Nanobody design against a Secundilactobacillus acetyltransferase

This site on the [ribosomal protein bS18]-alanine N-acetyltransferase of Secundilactobacillus posed a problem of mixed chemistry. Acidic and basic side chains lay among aliphatic and aromatic ones, so a binder had to cover greasy surface without burying unpartnered charges. Every structure and binding effect described here came from computational prediction, and none was measured.

Target sequence: MQNLRVQMATEAELIPLVKACARIATRAYSSGTGWTLKDFQADMGAAHRVYTVIYNGNQLVGYVGAVKVLDQVDITGVAVDPAYQRKGWAFKMISRLITSLEANTQVFLEVRKSNLAARHLYQRVGFTAINVRKAYYTHPDEDAILMKLSI

Starting nanobody: QVQLQESGGGLVQAGDSLRLSCTTSGSISSIYRMGWFRQAPGEEREFGASIIGDVNTFYADSVKGRFTISRDNAKNTVYLQMNSLKAEDTAVYYCAALARIGGRDGPFLPYWGQGTQVTVSS

Modelled complex:
Amino acid sequence: MQNLRVQMATEAELIPLVKACARIATRAYSSGTGWTLKDFQADMGAAHRVYTVIYNGNQLVGYVGAVKVLDQVDITGVAVDPAYQRKGWAFKMISRLITSLEANTQVFLEVRKSNLAARHLYQRVGFTAINVRKAYYTHPDEDAILMKLSI
Amino acid sequence: QVQLQESGGGLVQAGDSLRLSCTTSGSISSIYRMGWFRQAPGEEREFGASIIGDVNTFYADSVKGRFTISRDNAKNTVYLQMNSLKAEDTAVYYCAALARIGGRDGPFLPYWGQGTQVTVSS
Repeated sequence: MQNLRVQMATEAELIPLVKACARIATRAYSSGTGWTLKDFQADMGAAHRVYTVIYNGNQLVGYVGAVKVLDQVDITGVAVDPAYQRKGWAFKMISRLITSLEANTQVFLEVRKSNLAARHLYQRVGFTAINVRKAYYTHPDEDAILMKLSI
Repeated sequence: QVQLQESGGGLVQAGDSLRLSCTTSGSISSIYRMGWFRQAPGEEREFGASIIGDVNTFYADSVKGRFTISRDNAKNTVYLQMNSLKAEDTAVYYCAALARIGGRDGPFLPYWGQGTQVTVSS
């Protein structure tokens, strides 16, 4: 019986979650383009981090990472374990993050131009495309769509 | 690694203009976002302006229409043009960056400059 819960991770929970996030990223980005364990160690050990997570019981199955400096928020990564994908959990995690933020907060992200599913997801949350960042991604090289949500 | 050096602060009169500069070491194309924050005496640091890429600029309500952030890639420099300065703009101005470690796909790390004093007398 699955008992999935979406919640904000506390600051104290971040370092203990590093391995679980890395495992999810490895599974979700099977072509090897996701963050490594070392990347999550650096990110989740740094100041200004906000993570929204989803658990199945005691098992982490998804995350949204962000950097928050005052009223400026940059989403850095969104992943759901493949076994739980296409069930609206990414939408719920991003929505939970958005509802945790104060009025007048500006939220930003980049997404691969070709990733239509993620772009539709972000539009459904309320993000709008504001510009293109040429050749922002690698492996393969690809433009990014810069998206913004004002709360 | 990214290092930030501010310059251009000083004492000016209300109504004057001043341009702050922030020179980066390292490729500015590895920097996700540059920005300016400020801290008046006895107050908390607050957002002023930021730029993502070359052209996406954002401002706090208190400085909109008076301040302009811009970037010169040839000089690895980000500027804050401050016009119509008021006494309330008196603060230490900090350049800040969110830059990736490990290339374009790594995590963001925050970097701060040392700050430059701007004093606006009436």

Residues were numbered sequentially along each chain, without an antibody numbering scheme. All mutations were made in the binder, each time on the best design so far, called the parent.

The first design combined Y to R at position 32, M to V at 34, V to T at 55 and L to V at 109, which improved predicted binding. In CDR1, Y32 had hydrogen-bonded to target D74 and E110, and arginine formed salt bridges with both. The other positions made little or no contact. Charge pairing may have helped, though no mutation was tested alone. All four were carried forward.

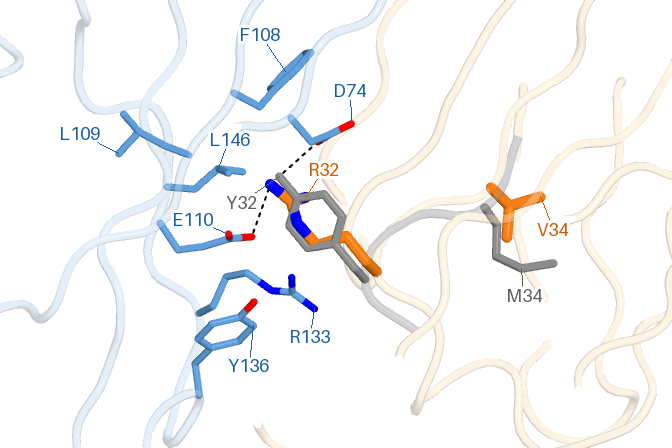
Y to R at 32 and M to V at 34 near target D74 and E110, with old side chains gray, new ones orange and target residues blue. Dashes in these pictures mark polar contacts in a single prediction; a bond that most other predictions lack is treated as absent in the text.

The predicted effect of L to H at position 98 with P to K at 107 was much weaker binding. In the parent's CDR3, L98 lay against target V67 and D74, and P107 against target W35, D39 and D43. The mutant could not be placed reliably, perhaps because polar side chains spoiled that packing.

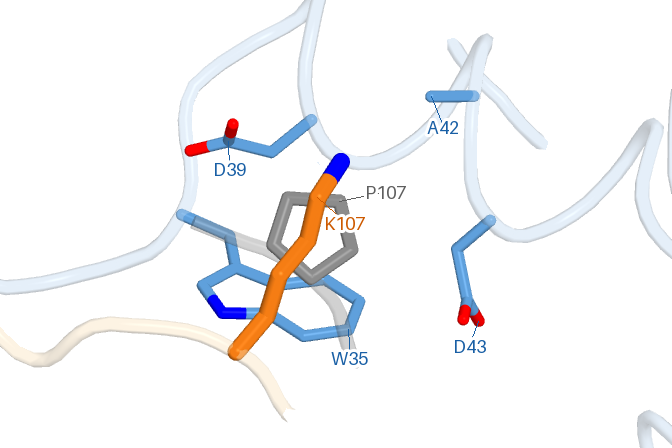
P to K at 107, with target W35, D39 and D43.

Modelling suggested that R to Q at position 33 with R to F at 100 greatly hindered recognition. Binder R33 had paired with target D74, hydrogen-bonded to Q72 and rested on the target's F108, while binder R100 had hydrogen-bonded to target Y136. No dependable complex emerged, so blaming the lost positive charges remained an inference.

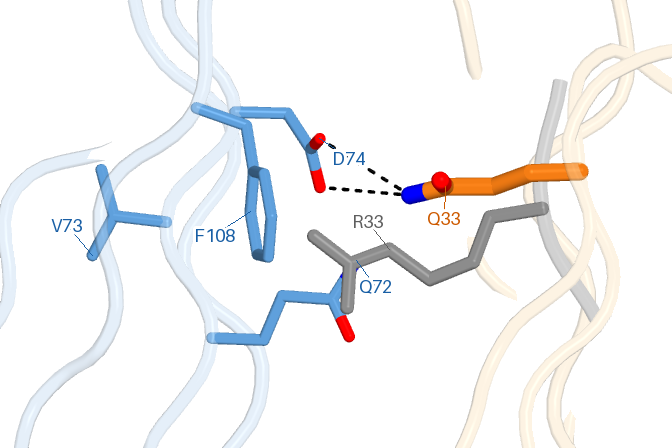
R to Q at 33, with target Q72, D74 and F108.

With F to H at position 108 and P to I at 110, predicted engagement was about unchanged, and the parent stayed. Binder H108 kept the backbone hydrogen bond to target R49 but lost the packing on T76. Binder I110 touched target H48 and V67, where proline had touched V67 and V69. The effects may have been small or may have cancelled.

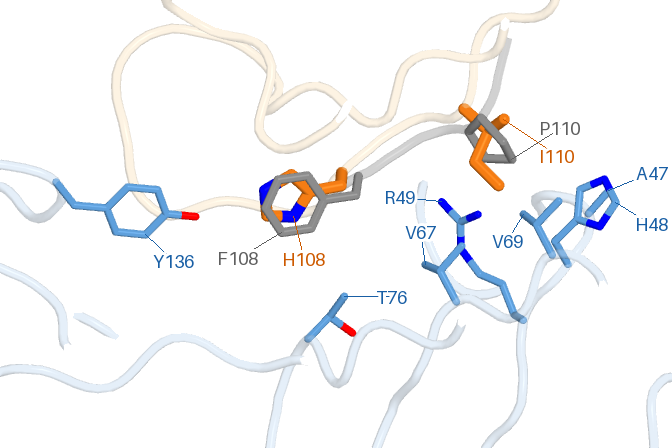
F to H at 108 and P to I at 110, with target H48, R49, V67 and T76.

P to L at position 110 alone gave a complex predicted to be tighter, and this became the parent. The CDR3 leucine kept contact with target V69 and exchanged V67 for H48. Its longer nonpolar side chain probably fitted this patch better than proline's compact ring.

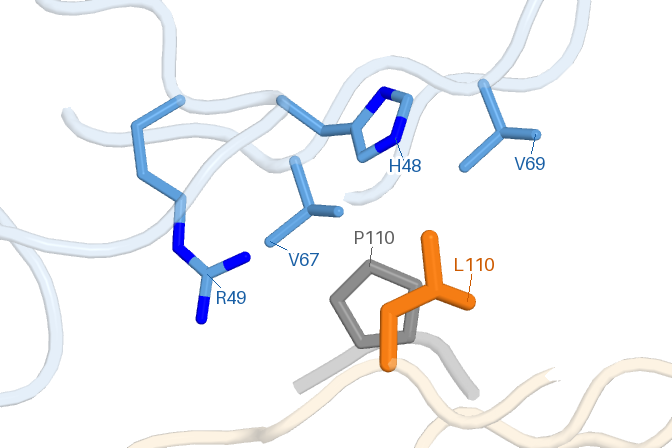
P to L at 110, with target H48, V67 and V69.

As for I to R at position 31 with V to P at 109, computed binding got worse. Binder R31 gained a backbone hydrogen bond to target R133, and binder D105 a salt bridge to target R112. However, the backbone bonds from binder D105 and F108 to target W35 and R49 disappeared, as did the packing of binder L110 on target V69. Proline may have distorted CDR3.

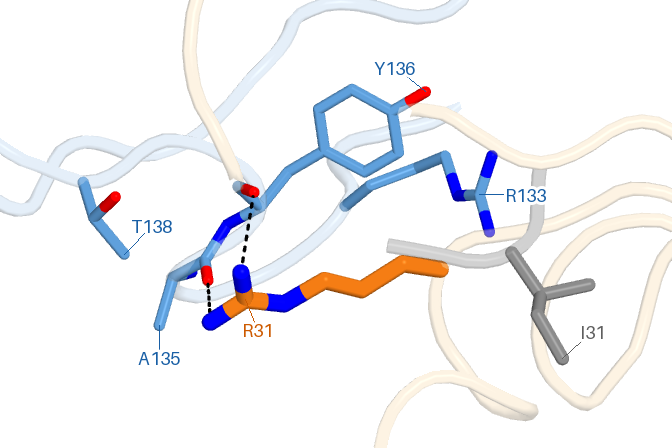
I to R at 31 near target R133 and Y136, with the old binder laid onto the new pose.

G to W at position 53 with N to D at 56 improved modelled binding, and both were kept. In CDR2, glycine had only grazed target R133, whereas tryptophan lay against target E110, R133, Y136 and L146. Binder D56 retained asparagine's contacts with target N131 and L146, and binder R100 gained a salt bridge to target E110. Filling space with a large ring seemed the likeliest explanation, although it was not isolated.

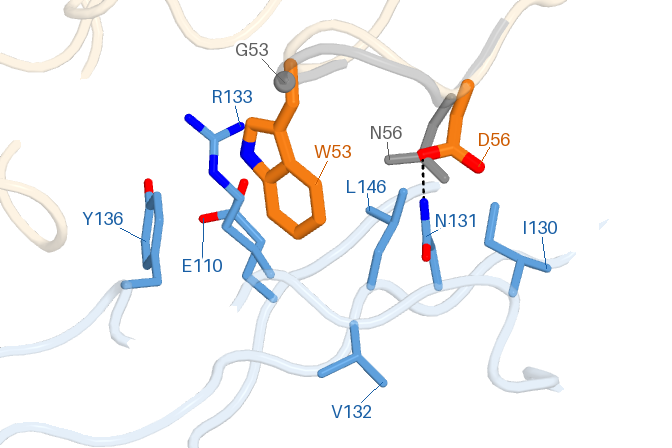
G to W at 53 and N to D at 56, with target N131, R133, Y136 and L146.

W to Y at position 53 with F to N at 58 was predicted to weaken binding. Tyrosine hydrogen-bonded to target E110 but no longer reached Y136. Binder F58 had covered target F108, I130 and K148, while asparagine touched Q106 and hydrogen-bonded to K148. Binder D56 also left target N131 and L146 for I130 and K148. The new polar bonds apparently did not repay the lost packing.

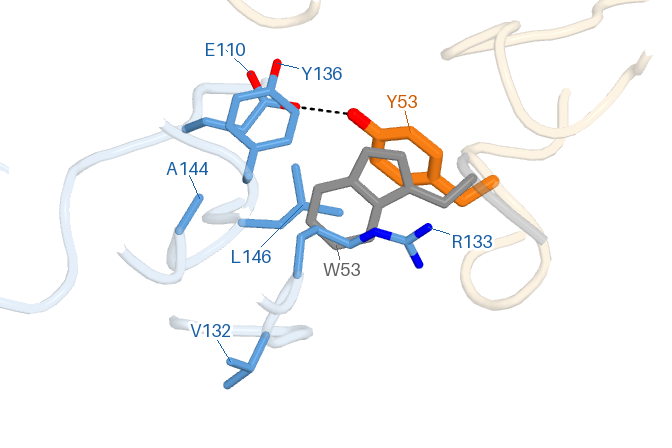
W to Y at 53, with target E110, R133, Y136 and L146.

The model suggested that R to Y at position 32 with R to N at 104 enhanced recognition, and this design became the parent. The restored tyrosine traded salt bridges with target D74 and E110 for a hydrogen bond and packing on E110. Binder N104 still bonded to the backbone of target Y136, and binder D105 gained contact with target Y137. The contacts did not clearly explain the gain, but the salt bridges from position 32 were evidently dispensable here.

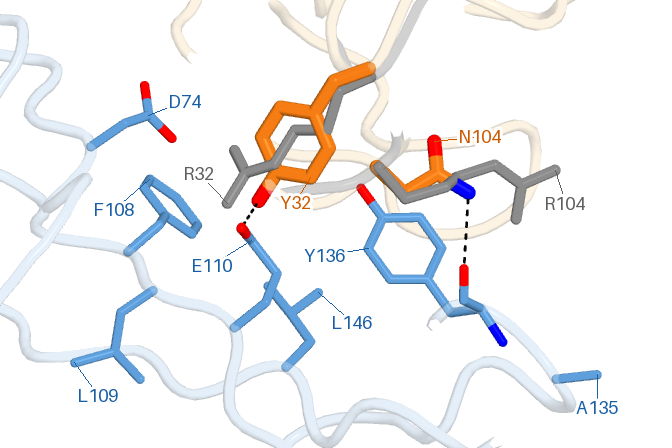
R to Y at 32 and R to N at 104, with target D74, E110 and Y136.

After Y to I at position 32 and F to L at 108, predicted engagement waned sharply. Isoleucine, lacking a hydroxyl, lost target E110 and touched Y136 instead. Binder L108 held on to target R49 and T76 but lost V67. Either missing ring could have mattered.

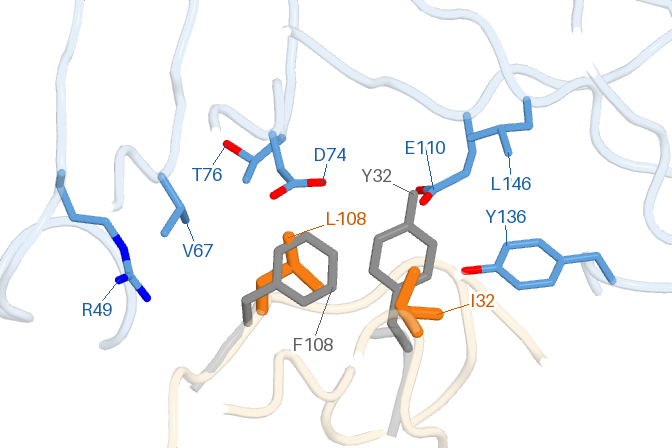
Y to I at 32 and F to L at 108, with target V67, T76, E110 and Y136.

A design with Y to R at position 32, W to G at 53, D to R at 105 and L to P at 110 was predicted to bind far less tightly than the parent. Binder R32 paired with target D74 and E110 but sat near the like charge of R133. Glycine gave up tryptophan's packing, and binder R105 swapped a backbone bond to target W35 for a salt bridge to D39. Proline touched the same residues as leucine. Added salt bridges seemed a poor substitute for what was lost.

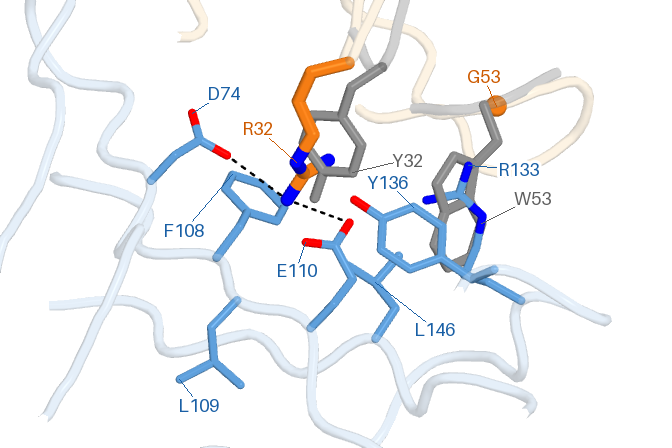
Y to R at 32 and W to G at 53, with target D74, E110 and R133.

With R to K at position 33 and R to M at 100, modelled binding got worse. Lysine preserved the salt bridge to target D74 but not the contact with target F108. Methionine rested on target Y136 and could not replace the salt bridge to E110. Arginine's flat, charged tip may have been useful at either position.

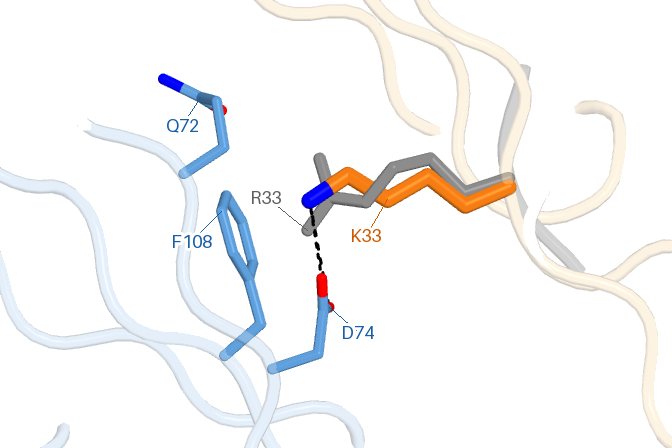
R to K at 33, with target Q72, D74 and F108.

D to S at position 56 with R to K at 100 did essentially nothing to predicted binding, and neither was kept. Serine still hydrogen-bonded to target N131, though it lost the packing on N131 and L146. Lysine maintained the salt bridge to target E110 and bonded to Y136, suggesting that either basic residue could serve.

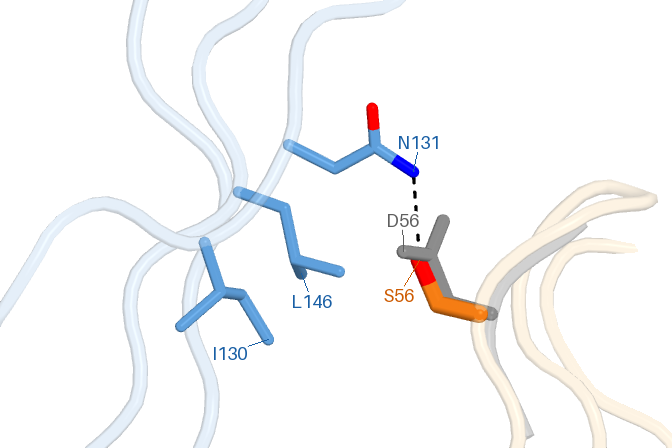
D to S at 56, with target I130, N131 and L146.

The result of R to Y at position 33, F to M at 58, N to W at 104 and P to Y at 107 was far weaker predicted binding. The parent's residues had contacted target D74, F108, Y136 and W35, among others. No trustworthy arrangement was found, so lost charge could not be separated from possible crowding by the new rings.

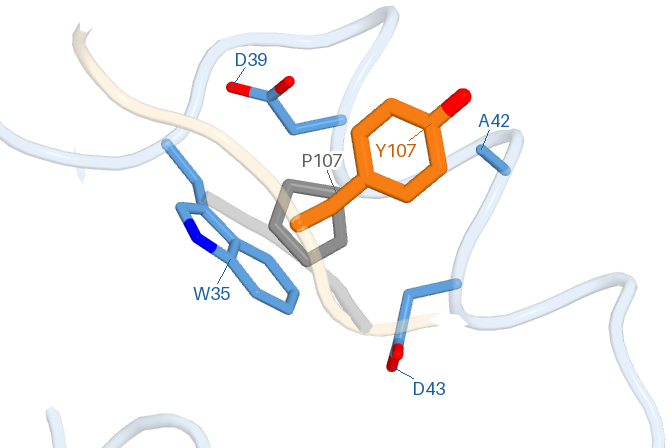
P to Y at 107, with target W35 and D39.

Modelling indicated that Y to S at position 32 with R to T at 33 severely hindered recognition. Serine hydrogen-bonded to target E110 and threonine to Q72 and D74, but the salt bridge and the packing on target E110 and F108 were gone. The binder shifted, rearranging its framework contacts around target L70. Hydrogen bonds from short side chains appeared insufficient to hold it in place.

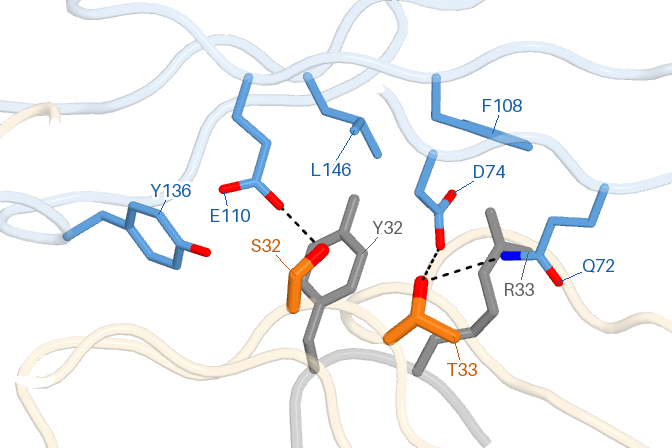
Y to S at 32 and R to T at 33, with target Q72, D74, F108 and E110.

Following I to V at position 101 and D to F at 105, computed engagement waned. Position 101 lost only a faint contact with target A42. Binder F105 kept the backbone bond to target W35 and lay against Y136 and Y137, while binder N104 lost its packing on target Y136. These contacts offered no clear reason for the decline.

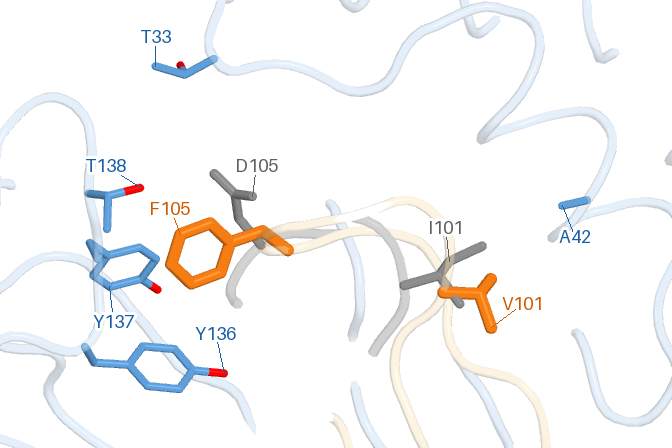
I to V at 101 and D to F at 105, with target A42, Y136 and Y137.

R to N at position 33, N to I at 104, D to Y at 105 and G to I at 106 gave a complex predicted to be less tight than the parent's. Binder I104 touched target Y136 and Y137, binder Y105 reached target T33, R112, Y137 and T138, and binder I106 made little contact. The new contacts seemingly failed to offset losing the salt bridge to target D74 and the hydrogen bonds to target W35 and Y136.

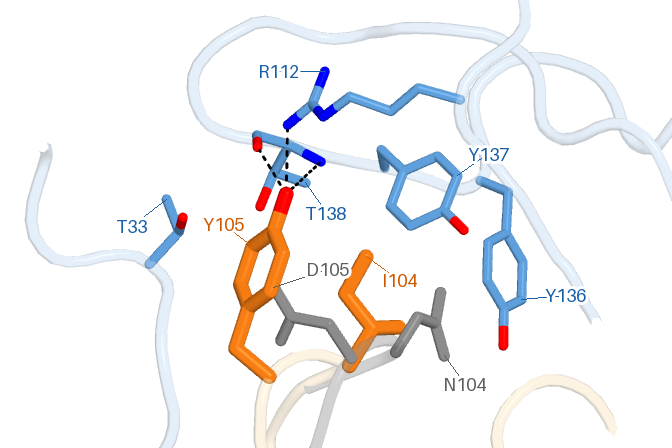
N to I at 104 and D to Y at 105, with target T33, R112, Y136, Y137 and T138.

The best design was the ninth, predicted to bind far better than the start. It carried M to V at position 34, G to W at 53, V to T at 55, N to D at 56, R to N at 104, L to V at 109 and P to L at 110, with tyrosine restored at 32.

Final nanobody: QVQLQESGGGLVQAGDSLRLSCTTSGSISSIYRVGWFRQAPGEEREFGASIIWDTDTFYADSVKGRFTISRDNAKNTVYLQMNSLKAEDTAVYYCAALARIGGNDGPFVLYWGQGTQVTVSS

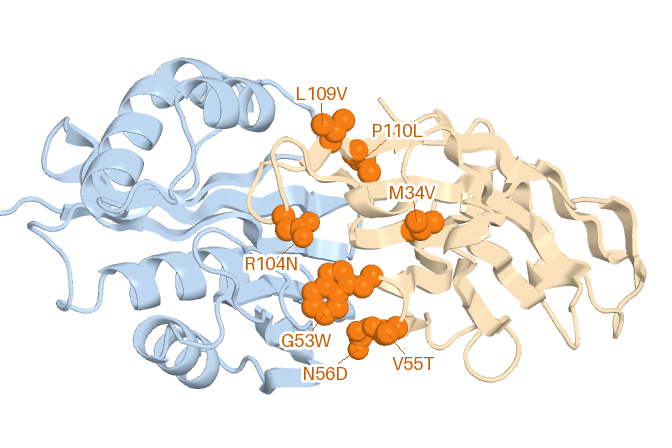
The final complex, with the target pale blue, the binder pale orange and side chains that differ from the start as orange spheres.

Overall, the predictions favored a binder that met the target's acids with side chains that also packed: R33 against target D74 and F108, and Y32 against target E110, supported by arginine or lysine at binder position 100. They favored the large aromatics W53 and F58 in CDR2, and leucine at 110 beside target H48 and V69, the only gain traced to a single mutation. Binder L98, P107 and F108 supplied further packing, framework F37 and W112 covered target V69, and the CDR3 backbone bonded to target W35 and R49. Every design that replaced binder R33, W53, F58, D105 or P107 fared worse, though always alongside other mutations. With the same caveat, the predictions argued against small or aliphatic residues at 32, proline at 109, and giving up close packing for extra polar bonds.